Substitutions in a minibinder against cobalamin biosynthesis protein CbiG from Aphanizomenonaceae

Target sequence: MCIPQQNIELIFSPGRKQVWVGIGCQKGVSCLLIELGLNKVCQKYRIDPQTIDRIATIETKASEPGLVEFCLKNNFRLQTFSSTTLSSISVPNPSQIITKIMGTPSIAEAAALLCAAQNNSRAQLLVPKEIFRLPNQGSMTIAVATRA

Starting binder: DDKMKKLIEDASKTPKTARSYINAFVTISLHVDEMGVGTERQDELLGEEATLIEELEKLEKKGEDGDKVRKKIKKVLDDIYDEFEEAMAKKNQ

All structures and outcomes here are computed predictions rather than measurements.

Trial 1. Leu46Ala and Ile53Leu both fall in the binder's third helix, where Leu46 grazes target Leu134 and Ile53 rests against target Leu32. Introduced into the binder, the pair gives a predicted affinity that is improved, and it becomes the running best. Ala46 now packs against Leu134, and Leu53 and binder Ala50 both meet Leu32, although a few contacts elsewhere lapse. The nonpolar surfaces may fit more closely, but neither substitution can be credited alone.

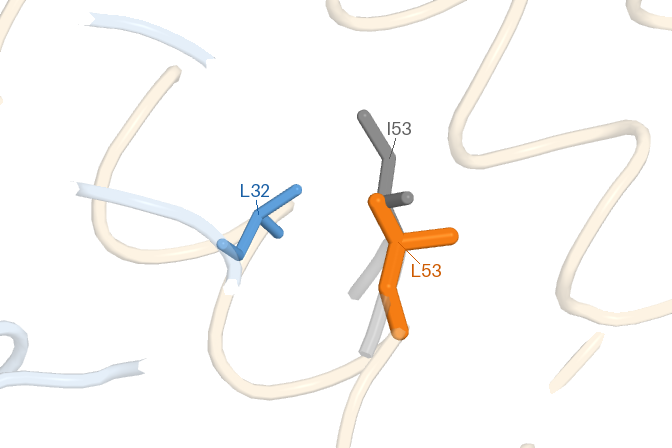
Ile53Leu beside target Leu32, with the old side chain gray, the new one orange and the target blue. Only one of the repeated predictions is pictured each time, with dashes for its possible hydrogen bonds; a bond that most other predictions lack is treated as absent in the text.

Trial 2. Ser20Gly changes a second-helix residue with no lasting target contact. Against the running best, the predicted advantage goes to the variant, which is carried forward. Gly20 makes no contact either, but binder Ile22 gains target Leu36, and binder Val26 gains target Lys40 and Gln43, while several third-helix contacts fade. The benefit seems indirect, perhaps a small shift in how the second helix sits.

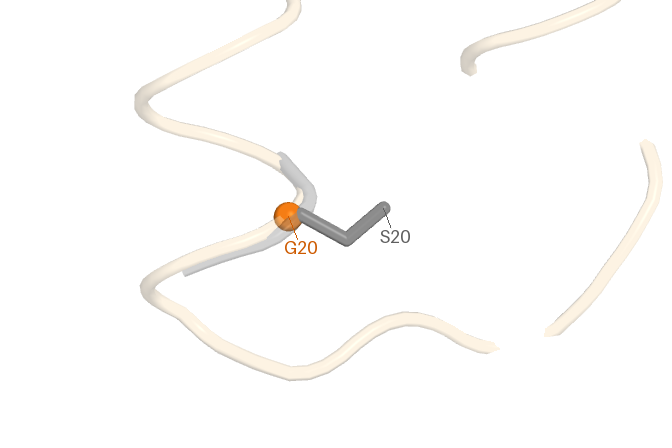
Ser20Gly, with the old binder overlaid on the new pose and no target residue near enough to draw.

Trial 3. Leu30Phe replaces a second-helix leucine lying against target Lys40, Gln43 and Lys44. Glu57Asn replaces a third-helix glutamate that forms a salt bridge with target Lys73 but sits near the like charge of target Glu35. Here the pair sharply lowers predicted binding and is dropped. The complex cannot be modelled reliably, so the new contacts are unknown. A rigid ring may fit poorly at position 30, though the two effects cannot be separated.

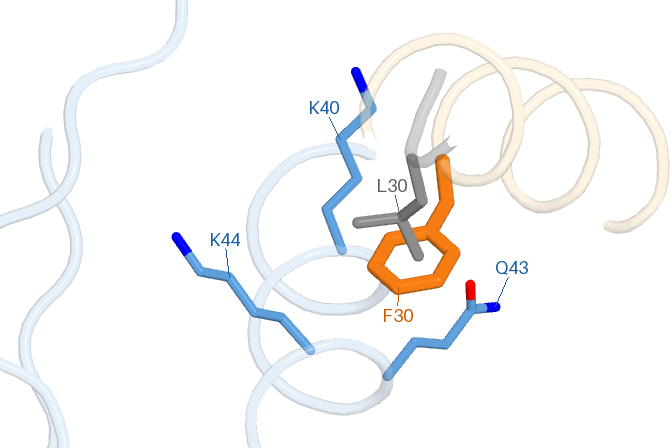
Leu30Phe with target Lys40, Gln43 and Lys44.

Trial 4. Val26Leu enlarges a second-helix residue nestled among target Leu36, Asn39, Lys40 and Gln43, while Ala50Lys changes a third-helix residue touching target Gln137. All told, the variant is predicted to bind far more weakly and is set aside. No dependable pose emerges. Both new side chains are longer, so either could crowd the interface.

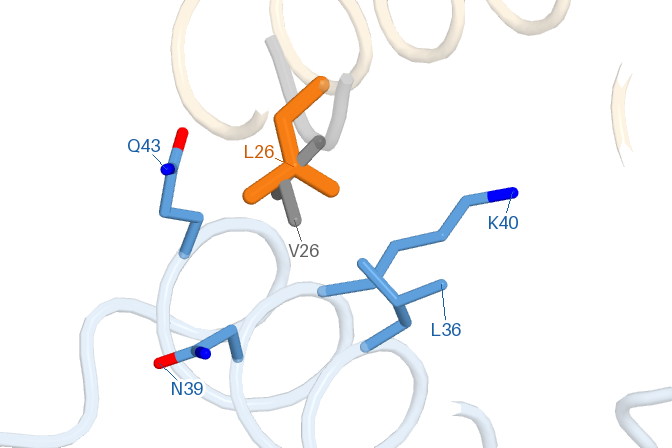
Val26Leu, with the variant overlaid on the earlier pose, beside target Leu36, Asn39, Lys40 and Gln43.

Trial 5. His31Leu puts a nonpolar side chain at a second-helix position that has no regular contact with the target. It gives a predicted affinity that is severely compromised, and His31 stays. The binder's placement becomes uncertain. Interface contacts do not explain this, though the histidine might support the binder's own structure.

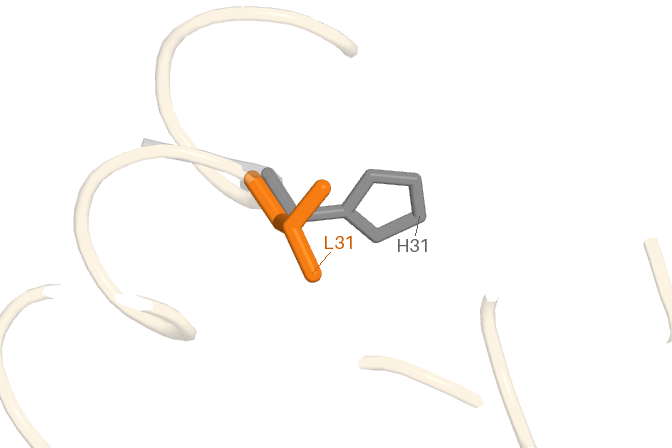
His31Leu, with no target residue close enough to show.

Trial 6. Gly38Ala adds a methyl group to a binder loop residue that does not engage the target. In predicted binding, variant and running best roughly tie, so Gly38 remains. Ala38 also stays clear of the target, and the loop appears to tolerate the addition.

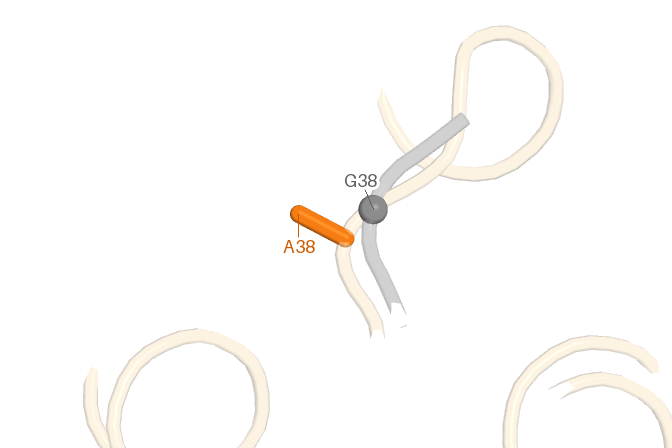
Gly38Ala, with no target residue within drawing range.

Trial 7. Pro15Gly alters a binder loop residue without steady target contact, and Thr27Asp alters a second-helix residue that brushes target Gln43. Here the substitutions greatly lower predicted binding, and neither is kept. The modelled pose is too doubtful to show contacts. Glycine could loosen the loop, or aspartate could bring an unpartnered charge to the edge of the interface.

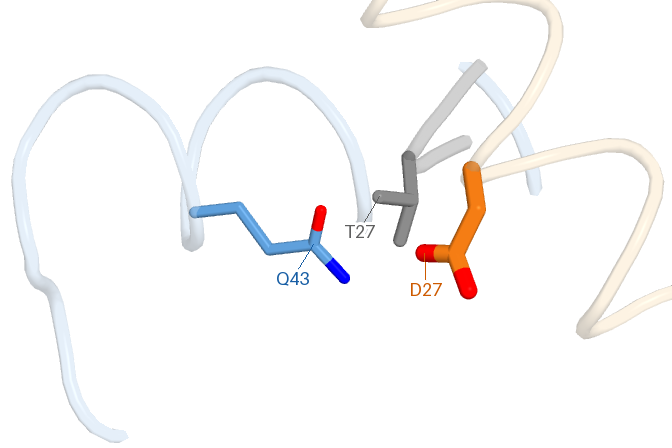
Thr27Asp near target Gln43.

Trial 8. Ser29Ala and Glu57Ala trim two polar binder residues. Ser29, in the second helix, packs against and hydrogen-bonds to target Lys40, while Glu57 pairs with target Lys73. Overall, the variant is expected to bind much more weakly and is discarded. It yields no trustworthy pose. Alanine can form neither polar interaction, and losing both at once may be too costly.

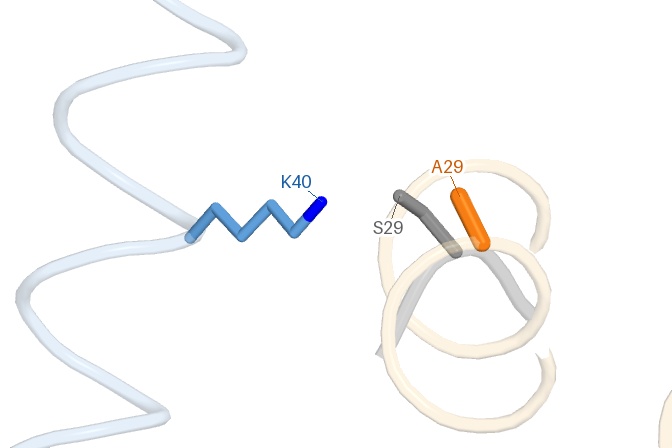
Ser29Ala beside target Lys40, with the variant superimposed on the earlier pose.

Trial 9. Ser29Asp and Glu57Asp put aspartate at the same two positions, facing target Lys40 and Lys73. Together they give a predicted affinity that is compromised, so the running best stands. Each aspartate forms a salt bridge with its lysine, but binder Arg19 loses its bridge to target Glu35 and hydrogen-bonds to target Asn74. Binder Ile22 picks up target Glu35 and Asn39. The pose may shift to suit the short acids, at a cost that outweighs the added charge pair.

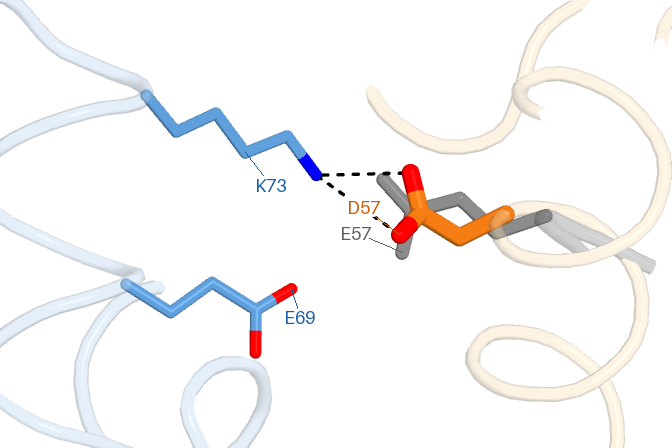
Glu57Asp with target Glu69 and Lys73.

Trial 10. Leu30Phe, at the position touching target Lys40, Gln43 and Lys44, now comes with Met35Gln, a second-helix change at a residue with no stable target contact. The predicted advantage lies heavily with the running best, which is retained. Phe30 reaches only Gln43, and Gln35 makes no contact. Despite some third-helix gains, the contacts that Ile22 and Val26 acquired in trial 2 disappear. The ring may prop the second helix away from the target, although Met35Gln could contribute.

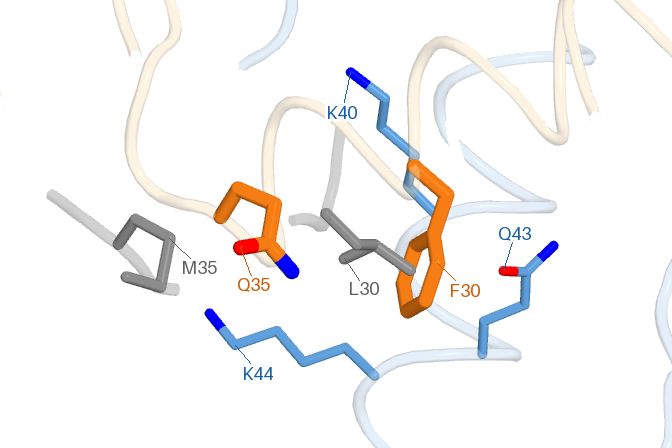
Leu30Phe and Met35Gln, with target Lys40, Gln43 and Lys44.

Trial 11. Val26Thr adds polarity to the binder residue among target Leu36, Asn39, Lys40 and Gln43. Gly47Ser changes a third-helix residue that skims target Leu134 and Pro135. Here the pair keeps predicted binding about steady and is not adopted. Thr26 and binder Ile22 both lose Leu36, whereas Ser47 hydrogen-bonds to the backbone of Pro135 and, through its own backbone, to target Gln137. Gains near this target loop may offset the lost nonpolar packing.

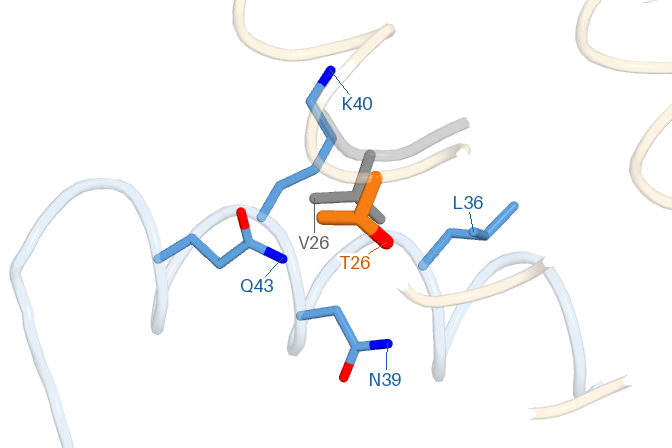
Val26Thr among target Leu36, Asn39, Lys40 and Gln43.

Trial 12. Lys61Ala shortens a third-helix lysine that only glances off target Glu69 in the running best. All told, the variant is predicted to bind essentially no differently, and Lys61 stays. Ala61 has no lasting contact, which suggests that this peripheral charge contributes little.

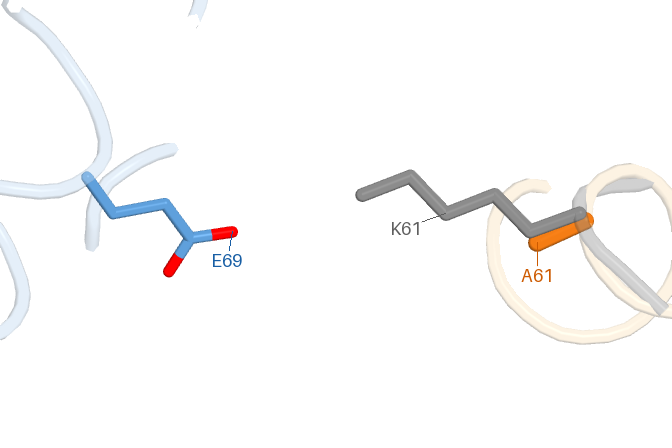
Lys61Ala near target Glu69.

Trial 13. Asp2Lys in the first helix, Phe25His in the second, Glu49Phe in the third and Glu64Lys in a loop are made together. Of the old residues, only Phe25 consistently touches the target, at Leu36 and Leu134. The set gives a predicted affinity that is improved, and it becomes the running best. His25 keeps only Leu36, and the other three still make no steady contact. Binder Ile22 gains target Glu35, binder Asn23 hydrogen-bonds to target Gln43, and binder Glu57 no longer crowds Glu35. A subtle repositioning or the more positive overall charge may help, but no single cause is isolated.

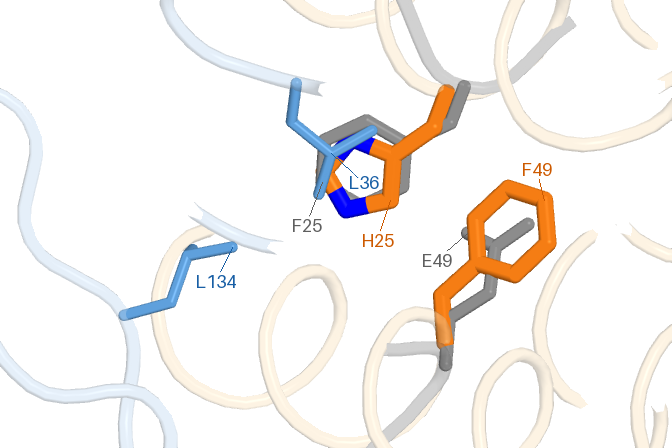
Phe25His and Glu49Phe, with target Leu36 and Leu134.

Trial 14. Ser12Thr and Pro15Ala change first-helix and loop residues that do not hold the target. They accompany Arg19Lys, at a second-helix residue bridging to target Glu35 near target Lys73, and Leu30Ala, at the residue packed against target Lys40 and Gln43. The running best has a large predicted advantage and is kept. Thr12, Ala15 and Lys19 make no steady contacts, Ala30 meets only target Lys44, and binder Ile22 loses target Leu32. Weakening both ends of the second helix's contact surface plausibly explains the decline.

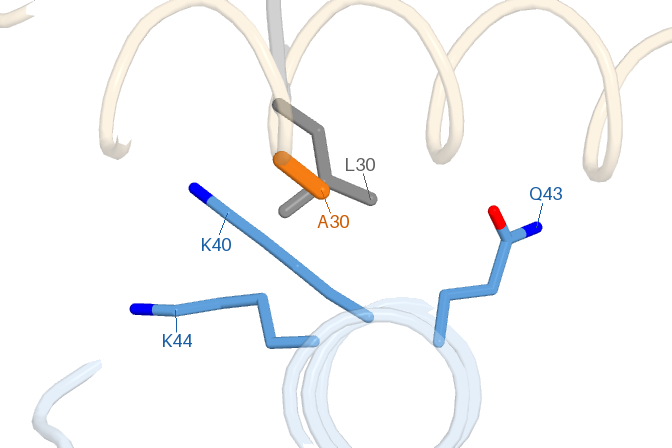
Leu30Ala with target Lys40, Gln43 and Lys44.

Trial 15. Asn23Ser shortens the binder residue hydrogen-bonded to target Gln43, and Glu57Met removes the charge paired with target Lys73. Here the pair leaves predicted binding about level and is not carried forward. Ser23 loses the contact, Met57 lightly touches target Leu32 and Lys73, and binder Arg19 is no longer close to the like charge of Lys73. That relief may offset the losses, and neither polar interaction seems essential in this setting.

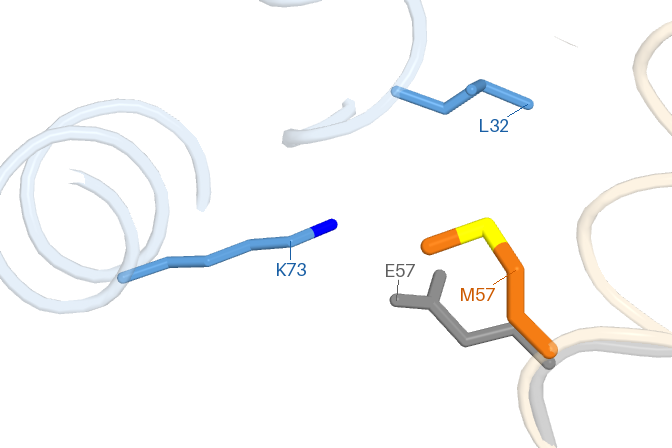
Glu57Met with target Leu32 and Lys73.

The best design overall is the trial 13 variant, which carries Asp2Lys, Ser20Gly, Phe25His, Leu46Ala, Glu49Phe, Ile53Leu and Glu64Lys. It is predicted to bind far better than the starting binder, with a confidently modelled interface.

Final binder: DKKMKKLIEDASKTPKTARGYINAHVTISLHVDEMGVGTERQDELAGEFATLLEELEKLEKKGKDGDKVRKKIKKVLDDIYDEFEEAMAKKNQ

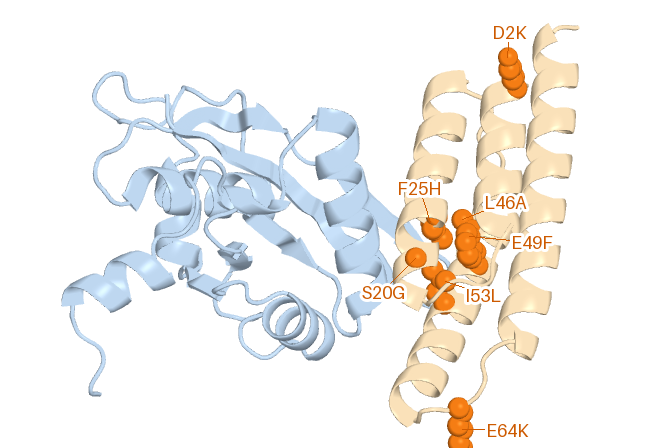
The final complex, with the target pale blue, the binder pale orange and side chains that differ from the start as orange spheres.

The predictions favor a binder whose second helix lays moderately sized nonpolar side chains along the target helix running from Leu32 to Gln43. Binder Ile22, Val26 and Leu30 form this ridge, with His25 alongside. Position 26 appears to suit a compact side chain, and position 30 leucine. Variants with leucine at 26, or phenylalanine or alanine at 30, fare much worse, although each also carries other substitutions.

Around the ridge, the favored design pairs binder Arg19 with target Glu35, and binder Ser29 and Asp33 with target Lys40. Variants that lose the Arg19 bridge are predicted to bind more weakly. On the binder's third helix, a small Ala50 and a polar Glu54 meet target Gln137. The salt bridges from binder Glu57 to target Lys73 and binder Lys61 to target Glu69 look less critical, though variants with shorter residues at 57 all do worse, again alongside other changes. The predictions argue against crowding the ridge or assuming that residues without target contacts are free to change: Ser20Gly helps and His31Leu is very costly, each on its own.